# Side chains at the interface of a Tha p 1 minibinder

The surface covered by this binder lay across helices and loops of Tha p 1, an allergen from Thaumetopoea pityocampa. It combined a small nonpolar patch with a border of acidic, basic and polar side chains.

Target sequence: GETYSDKYDTIDVNEVLQSERLLKGYVECLLDKGRCTPDGKELKDTLPDALEHECSKCTEKQKSGADTVIRHLVNKRPELWKELAVKYDPENIYQERYKDRLESVKEH

Starting minibinder, 83 residues: NKKKKGKKSKAQKAKEKLMKEAKELLKKYEKKYGENGPKPNPKLKIGIPYLILLLMDEEEEDPDAPPSEEFIREVKKFRKALQ

Co-folded model of the target and the binder:
């Protein structure tokens, strides 16, 4: 048991990203601005540990999903990315630590 | 009197019935596919969290406001999927 729970690994992150309401719902949950679905609560509870440890305890599906979500937020929803960064990376530690990966996902 | 009227509109009653149905469908899903069932149902991909979110939104809205079209559609999807 060296991974986070896989209970919600069947969720299709691409469908989440296509639903403005669901995307906003998760973001508001993470920002403590709204109620959390059970899977959103689990995401919120695990996110700081995953950031600190480069998702080392993530399942492969969680790693793939995180990459897809980060790519979307950085390129298509930078306003949401910024809000999340202010809350979860206020000193810019993780964006600096992972800057090469973040730069590789950015589009011109 | 601050209590406007003691009776609910036809629209209000329909919304309450839809919300009650959504809660019952979520219970049926959990009973059928929860701890004792197979892995999460792929036919309802993001459907469970989405229906929960839509229900939470309806609970926070003015009871006189009609249910959102998205909520209506998602309840119909669950009804069909769990028939």
């Amino acid at each position: 048991g060296e991974t986070y729970s896989d209970k919600y690994d069947t969720i299709d992150v691409n469908e989440v990203l296509q639903s403005e309401r669901l995307l906003k719902g998760y973001v508001e949950c993470l920002l403590d601005k709204g109620r959390c679905t059970p899977d959103g609560k689990e995401l919120k509870d695990t996110l700081p540990d995953a950031l600190e440890h480069e998702c080392s305890k993530c399942t492969e599906k969680q790693k793939s999903g995180a990459d897809t979500v980060i790519r979307h937020l950085v390129n298509k929803r930078p306003e949401l990315w910024k809000e999340l960064a202010v809350k979860y990376d206020p000193e810019n530690i993780y964006q600096e630590r992972y800057k090469d990966r973040l730069e590789s996902v950015k589009e011109h | 009197n601050k209590k406007k009227k003691g009776k609910k509109s036809k629209a209000q009653k329909a919304k309450e019935k839809l919300m009650k149905e959504a809660k019952e469908l979520l219970k049926k899903y959990e009973k059928k596919y929860g701890e004792n069932g197979p892995k999460p149902n792929p036919k309802l991909k993001i459907g469970i969290p989405y229906l929960i979110l839509l229900l939470m939104d309806e609970e926070e809205e003015d009871p006189d406001a009609p249910p959102s079209e998205e909520f209506i559609r998602e309840v119909k999807k669950f009804r069909k999927a769990l028939q």

All structures and binding outcomes here came from computational prediction, and none from an experiment.

At the start, the binder's second helix laid I46, Y50 and L53 against target L22. Binder D57 and E70 formed salt bridges with target R21, as did binder E59 and E60 with target R35. Each step applied one or more substitutions to the incumbent, the best design up to that point.

## The second helix and the neighboring first helix

Step 1, P49I in the second helix, was predicted to be beneficial and gave a new incumbent. Isoleucine rested against target D39 just as proline had. Elsewhere, binder L26 reached target P38, while binder E60 lost its salt bridge. Proline lacks a backbone amide hydrogen, so the gain may have reflected a more regular helix, a better-fitting side chain, or both.

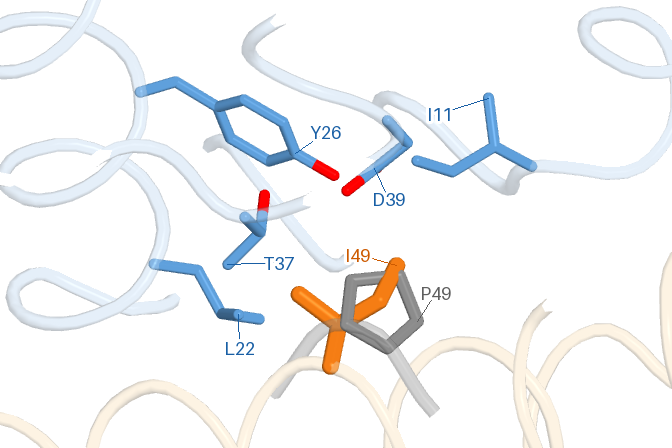
P49I, with the old side chain in gray, the new one in orange, and target I11, L22, Y26, T37 and D39 in blue. In every panel, a dashed line is a polar contact in that particular model; the description keeps to bonds found in a majority of the models.

In step 2, E30K in the first helix ranked far worse. The glutamate had lain against target K7, and with lysine there the binder could not be placed reliably. Repulsion between the positive side chains was a plausible cause.

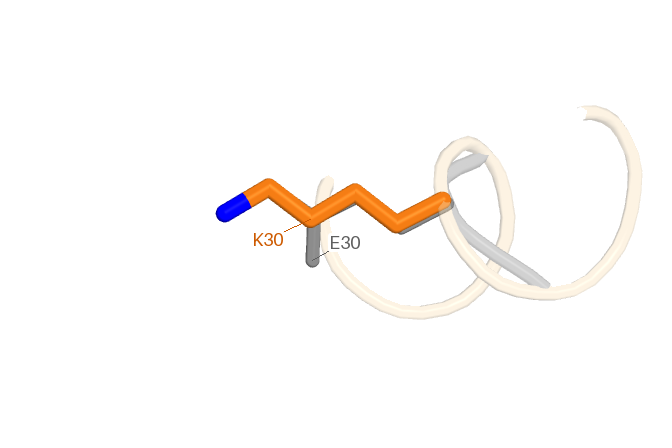
E30K, with the old binder overlaid on the new pose and no target residue near enough to draw.

With L26F in step 3, predicted affinity rose, and the substitution was kept. Leucine at this first-helix site had touched target P38, whereas phenylalanine covered D39 as well. Binder I52 also regained P38. Aromatic rings often sit well against proline, and the broader surface probably helped here.

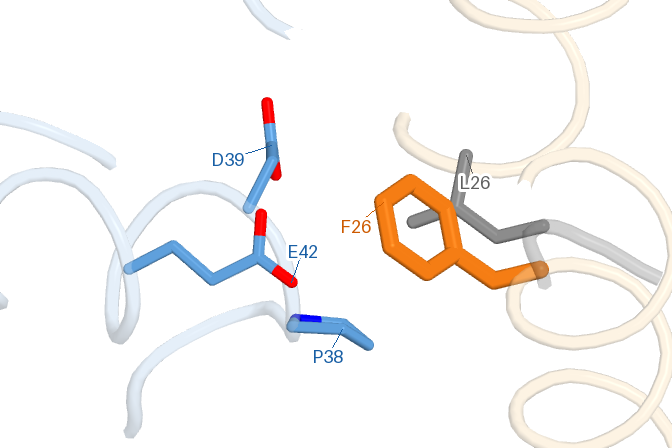
L26F beside target P38, D39 and E42.

Step 4 combined E30L and I49L and was predicted to be strongly deleterious. Binder E30 had by then formed a salt bridge with target K7, whereas L30 found no lasting partner. Binder L49 retained target T37 and D39 and added I11, but binder F26 came away from the target. The lost charge pair may have mattered, although neither substitution was tested alone.

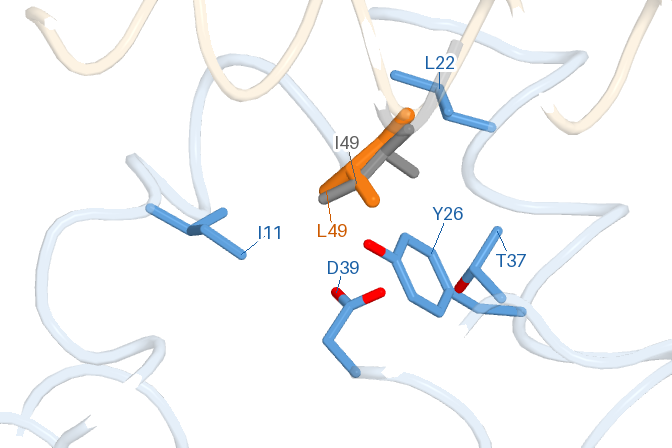
I49L among target I11, L22, Y26, T37 and D39.

## The binder loop and its flanking helices

P40H, in the loop before the second helix, ranked worse in step 5. Histidine lay against target T10 as proline had, so the contacts offered no clear explanation. Proline's rigidity may have helped shape the loop.

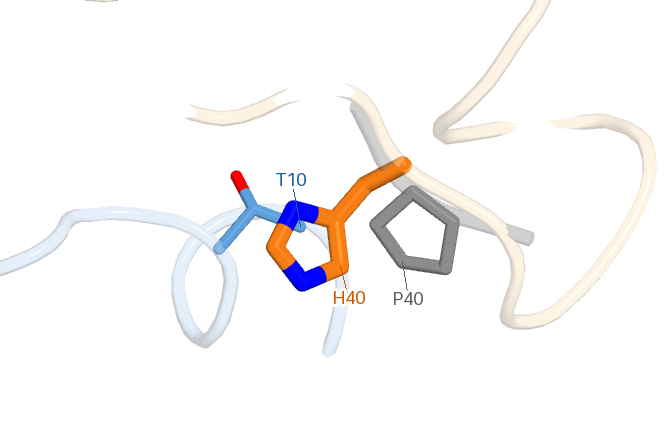
P40H next to target T10.

Predicted affinity fell sharply in step 6, which paired P42N with I49L. Binder P42, early in the second helix, had only grazed target T10, while I49 had rested on target T37 and D39. The variant had no dependable docking geometry. Both designs containing I49L had now fared badly, but its share of the loss remained unknown.

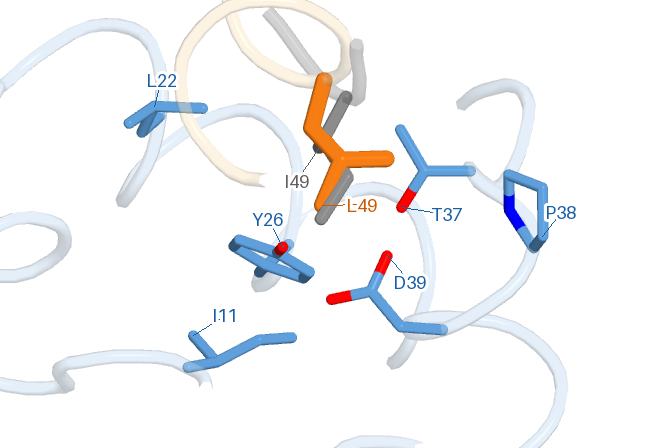
I49L with target I11, L22, Y26, T37, P38 and D39.

Step 7, F26L with I52F, was predicted to diminish binding greatly. Binder F26 and I52 had both met target P38, and after the change the model could not position the binder with confidence. Undoing step 3 probably cost something, and a bulky ring at position 52 of the second helix may have crowded the target loop.

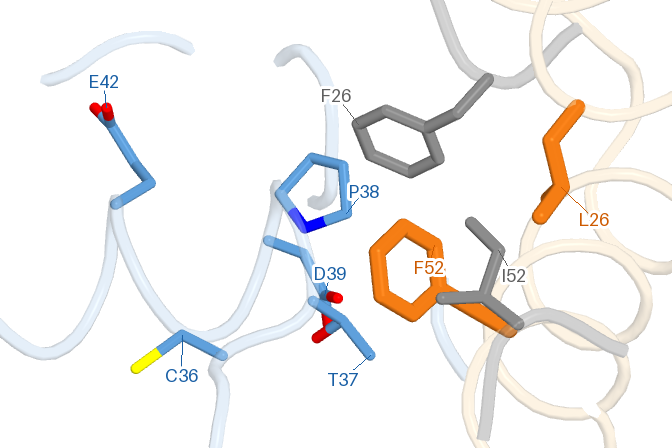
I52F and F26L near target C36, T37, P38, D39 and E42.

In step 8, F26A was predicted to be deleterious. Alanine made no persistent contact where phenylalanine had covered target P38 and D39, and binder K45 lost its hydrogen bonds to target K7 and T10. Together with step 3, this suggested that a large side chain suited position 26 in this incumbent.

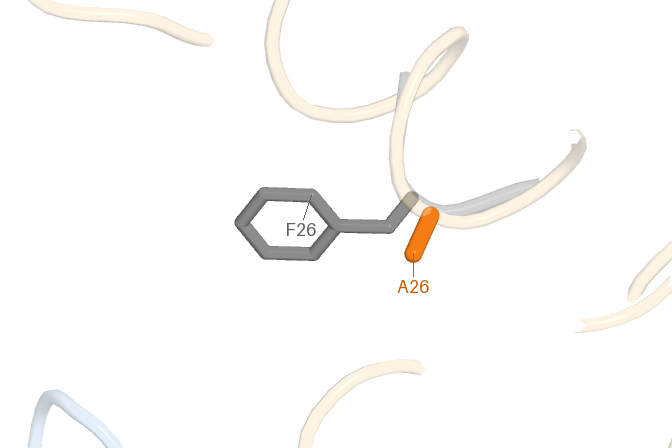
F26A, with the old binder superimposed on the new pose and no target residue within drawing range.

## The target's arginines and the adjoining surface

Step 9 introduced E30K and D57Q, and the design ranked far worse. The original acids had paired with target K7 and R21, respectively, and without them no trustworthy pose emerged. Glutamine cannot supply the negative charge that complements arginine. However, E30K alone had done similar damage, so the effect of D57Q could not be read separately.

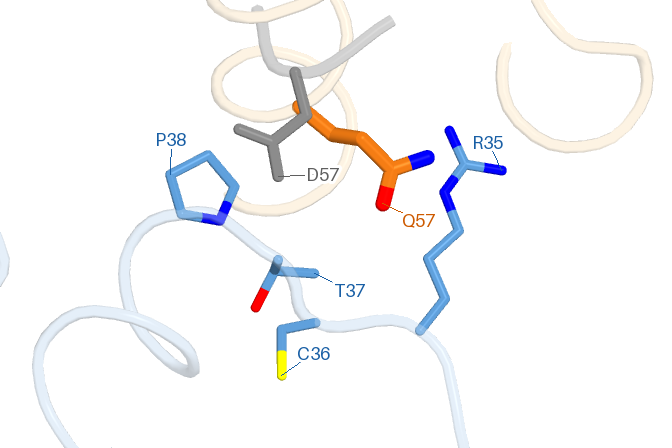
D57Q, with the old binder overlaid on the new pose, near target R35, C36, T37 and P38.

I46N and M56D, both in the second helix, lowered predicted affinity in step 10. Binder I46 had leaned on target E15, whereas asparagine only brushed E15 and I11. Aspartate replaced methionine's packing against target R35 with a salt bridge, but also approached the like-charged target E28. The binder shifted position, and the new charge pair apparently did not make up for the other changes.

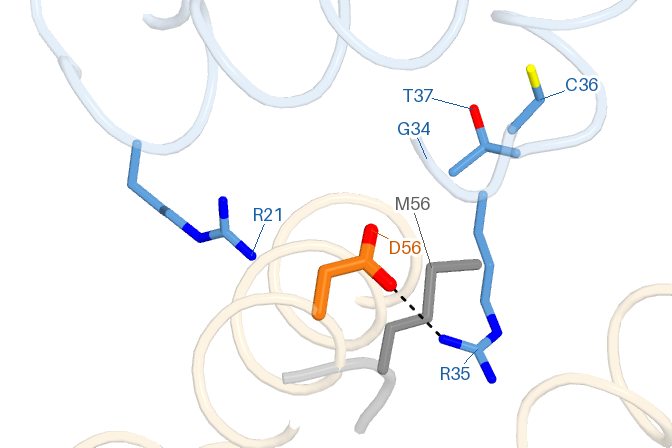
M56D with target R21, G34, R35, C36 and T37.

Step 11, Y50R in the middle of that helix, was predicted to diminish binding. Tyrosine had lain across target R21 and L22, and arginine kept only L22. An aromatic ring can stack against arginine without a charge penalty, so the substitution probably traded useful packing for repulsion.

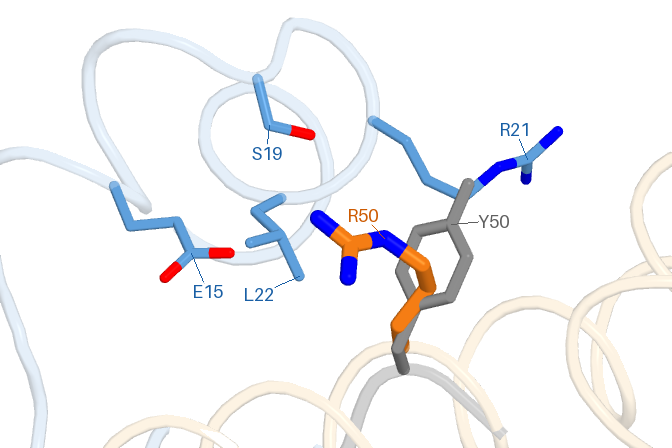
Y50R facing target E15, S19, R21 and L22.

## The target's N-terminal loop and central patch

In step 12, K45Q with I52Q was predicted to boost binding greatly, and both second-helix substitutions entered the incumbent. Binder K45 had hydrogen-bonded to target T10 and the backbone of K7. Glutamine kept the T10 bond and settled against target I11, while binder Q52 retained P38 but not T37.

The binder loop also changed partners. K39 gained a salt bridge to target D6, a hydrogen bond to its backbone and packing against T10, while binder P40 left T10 and F26 left P38 and D39. Removing a positive charge near target K7 may have favored this arrangement, but the credit could not be divided between the substitutions.

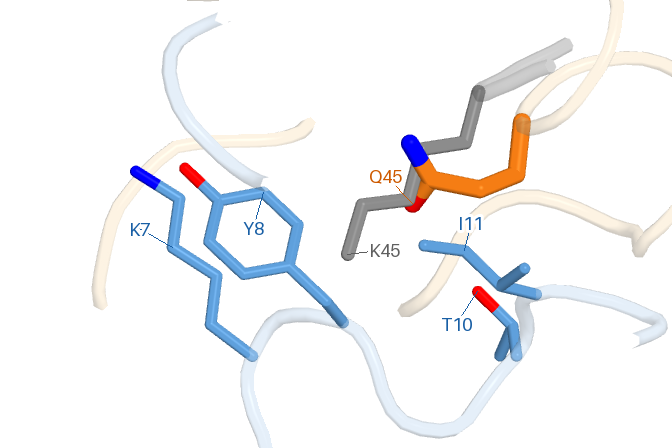
K45Q beside target K7, Y8, T10 and I11.

Step 13, I49F with L53W, ranked far worse. Both original side chains had touched target L22 at the center of the interface. The aromatic replacements reached farther, F49 to target Y8 and P38 and W53 to Y26, R35 and C36, but neither kept L22. Binder E30 and K39 also lost their salt bridges. The added bulk probably disturbed the seating of the helix, despite the wider spread of contacts.

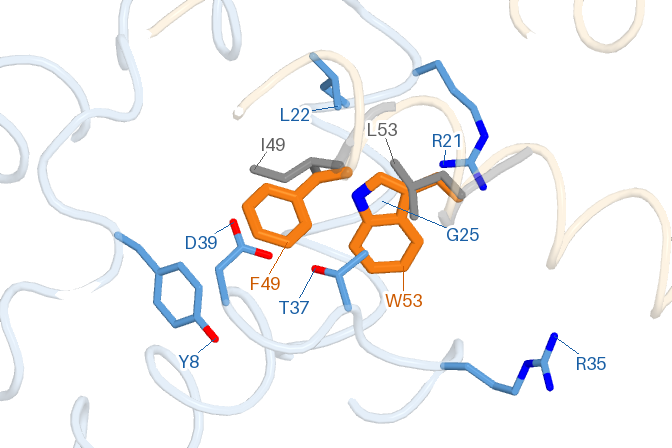
L53W and I49F among target Y8, R21, L22, G25, R35, T37 and D39.

The loop substitution K39N made predicted affinity fall steeply in step 14. Lysine had engaged target D6 and T10, whereas the shorter, neutral asparagine held no stable contact. Binder E30 also parted from target K7, and Q45 lost its hydrogen bond to T10. This single substitution suggested that lysine's reach and charge helped secure that whole edge.

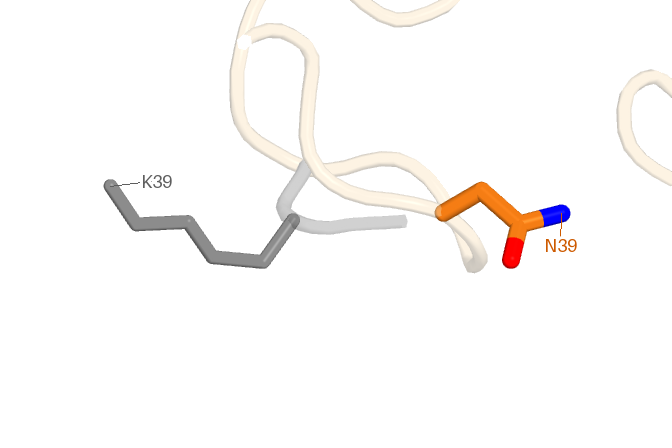
K39N, with the old binder laid over the new pose and no target residue close enough to show.

M56W was predicted to be neutral in step 15, and the incumbent kept methionine. Tryptophan still lay against target R35 and T37 and added C36, but the backbone hydrogen bond to R35 disappeared, along with some contacts of binder E30 and K39. Gains and losses may have roughly canceled.

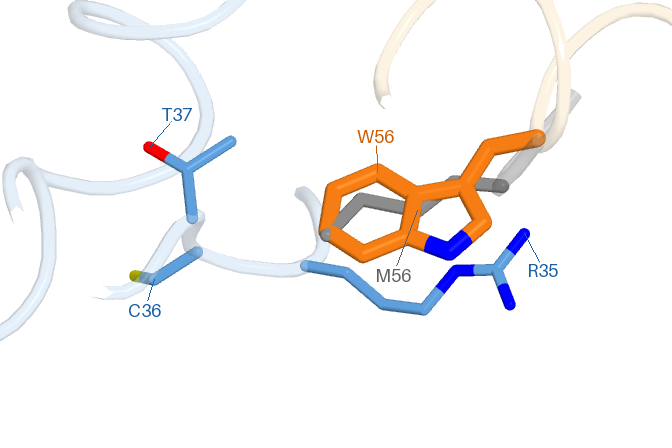
M56W against target R35, C36 and T37.

Step 16, I49E, ranked worse. Isoleucine had nestled against target I11, L22 and D39. Glutamate kept L22 and hydrogen-bonded to target Y26 and T37, but placed its negative charge near D39. Repulsion and the cost of removing water from a carboxylate probably outweighed the new bonds.

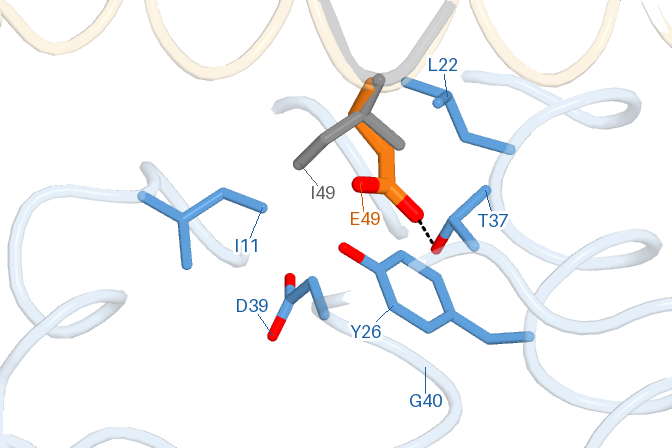
I49E surrounded by target I11, L22, Y26, T37, D39 and G40.

## The interface as a whole

The best design was the incumbent from step 12, carrying L26F, K45Q, P49I and I52Q. It ranked far better than the start, and its interface was predicted with confidence.

Final sequence: NKKKKGKKSKAQKAKEKLMKEAKELFKKYEKKYGENGPKPNPKLQIGIIYLQLLLMDEEEEDPDAPPSEEFIREVKKFRKALQ

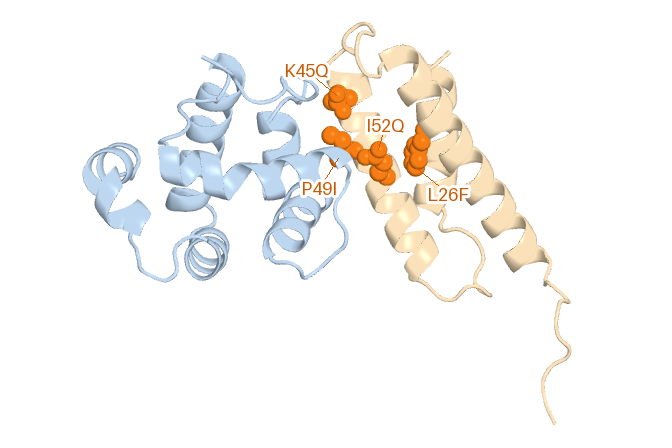
The whole final complex, with the target in pale blue, the binder in pale orange and the side chains changed from the start as orange spheres.

At the center, the predictions favored a nonpolar helical face over target L22, made of binder I46, I49, Y50 and L53. Isoleucine outranked proline and glutamate at position 49, and tyrosine outranked arginine at 50.

Around that face they favored complementary charge, most clearly binder K39 opposite target D6 and binder E30 opposite target K7. Binder acids at 57, 59, 60 and 70 met target R21 and R35, though none was tested alone. Glutamines at 45 and 52 were favored as a pair, and position 56 accepted methionine or tryptophan. Binder F26 and P40 were preferred when tested, although neither remained among the final contacts.

The changes to avoid, according to the predictions, were placing like charges together, replacing K39 with a short neutral residue, and enlarging positions 49 and 53 to aromatics at the same time.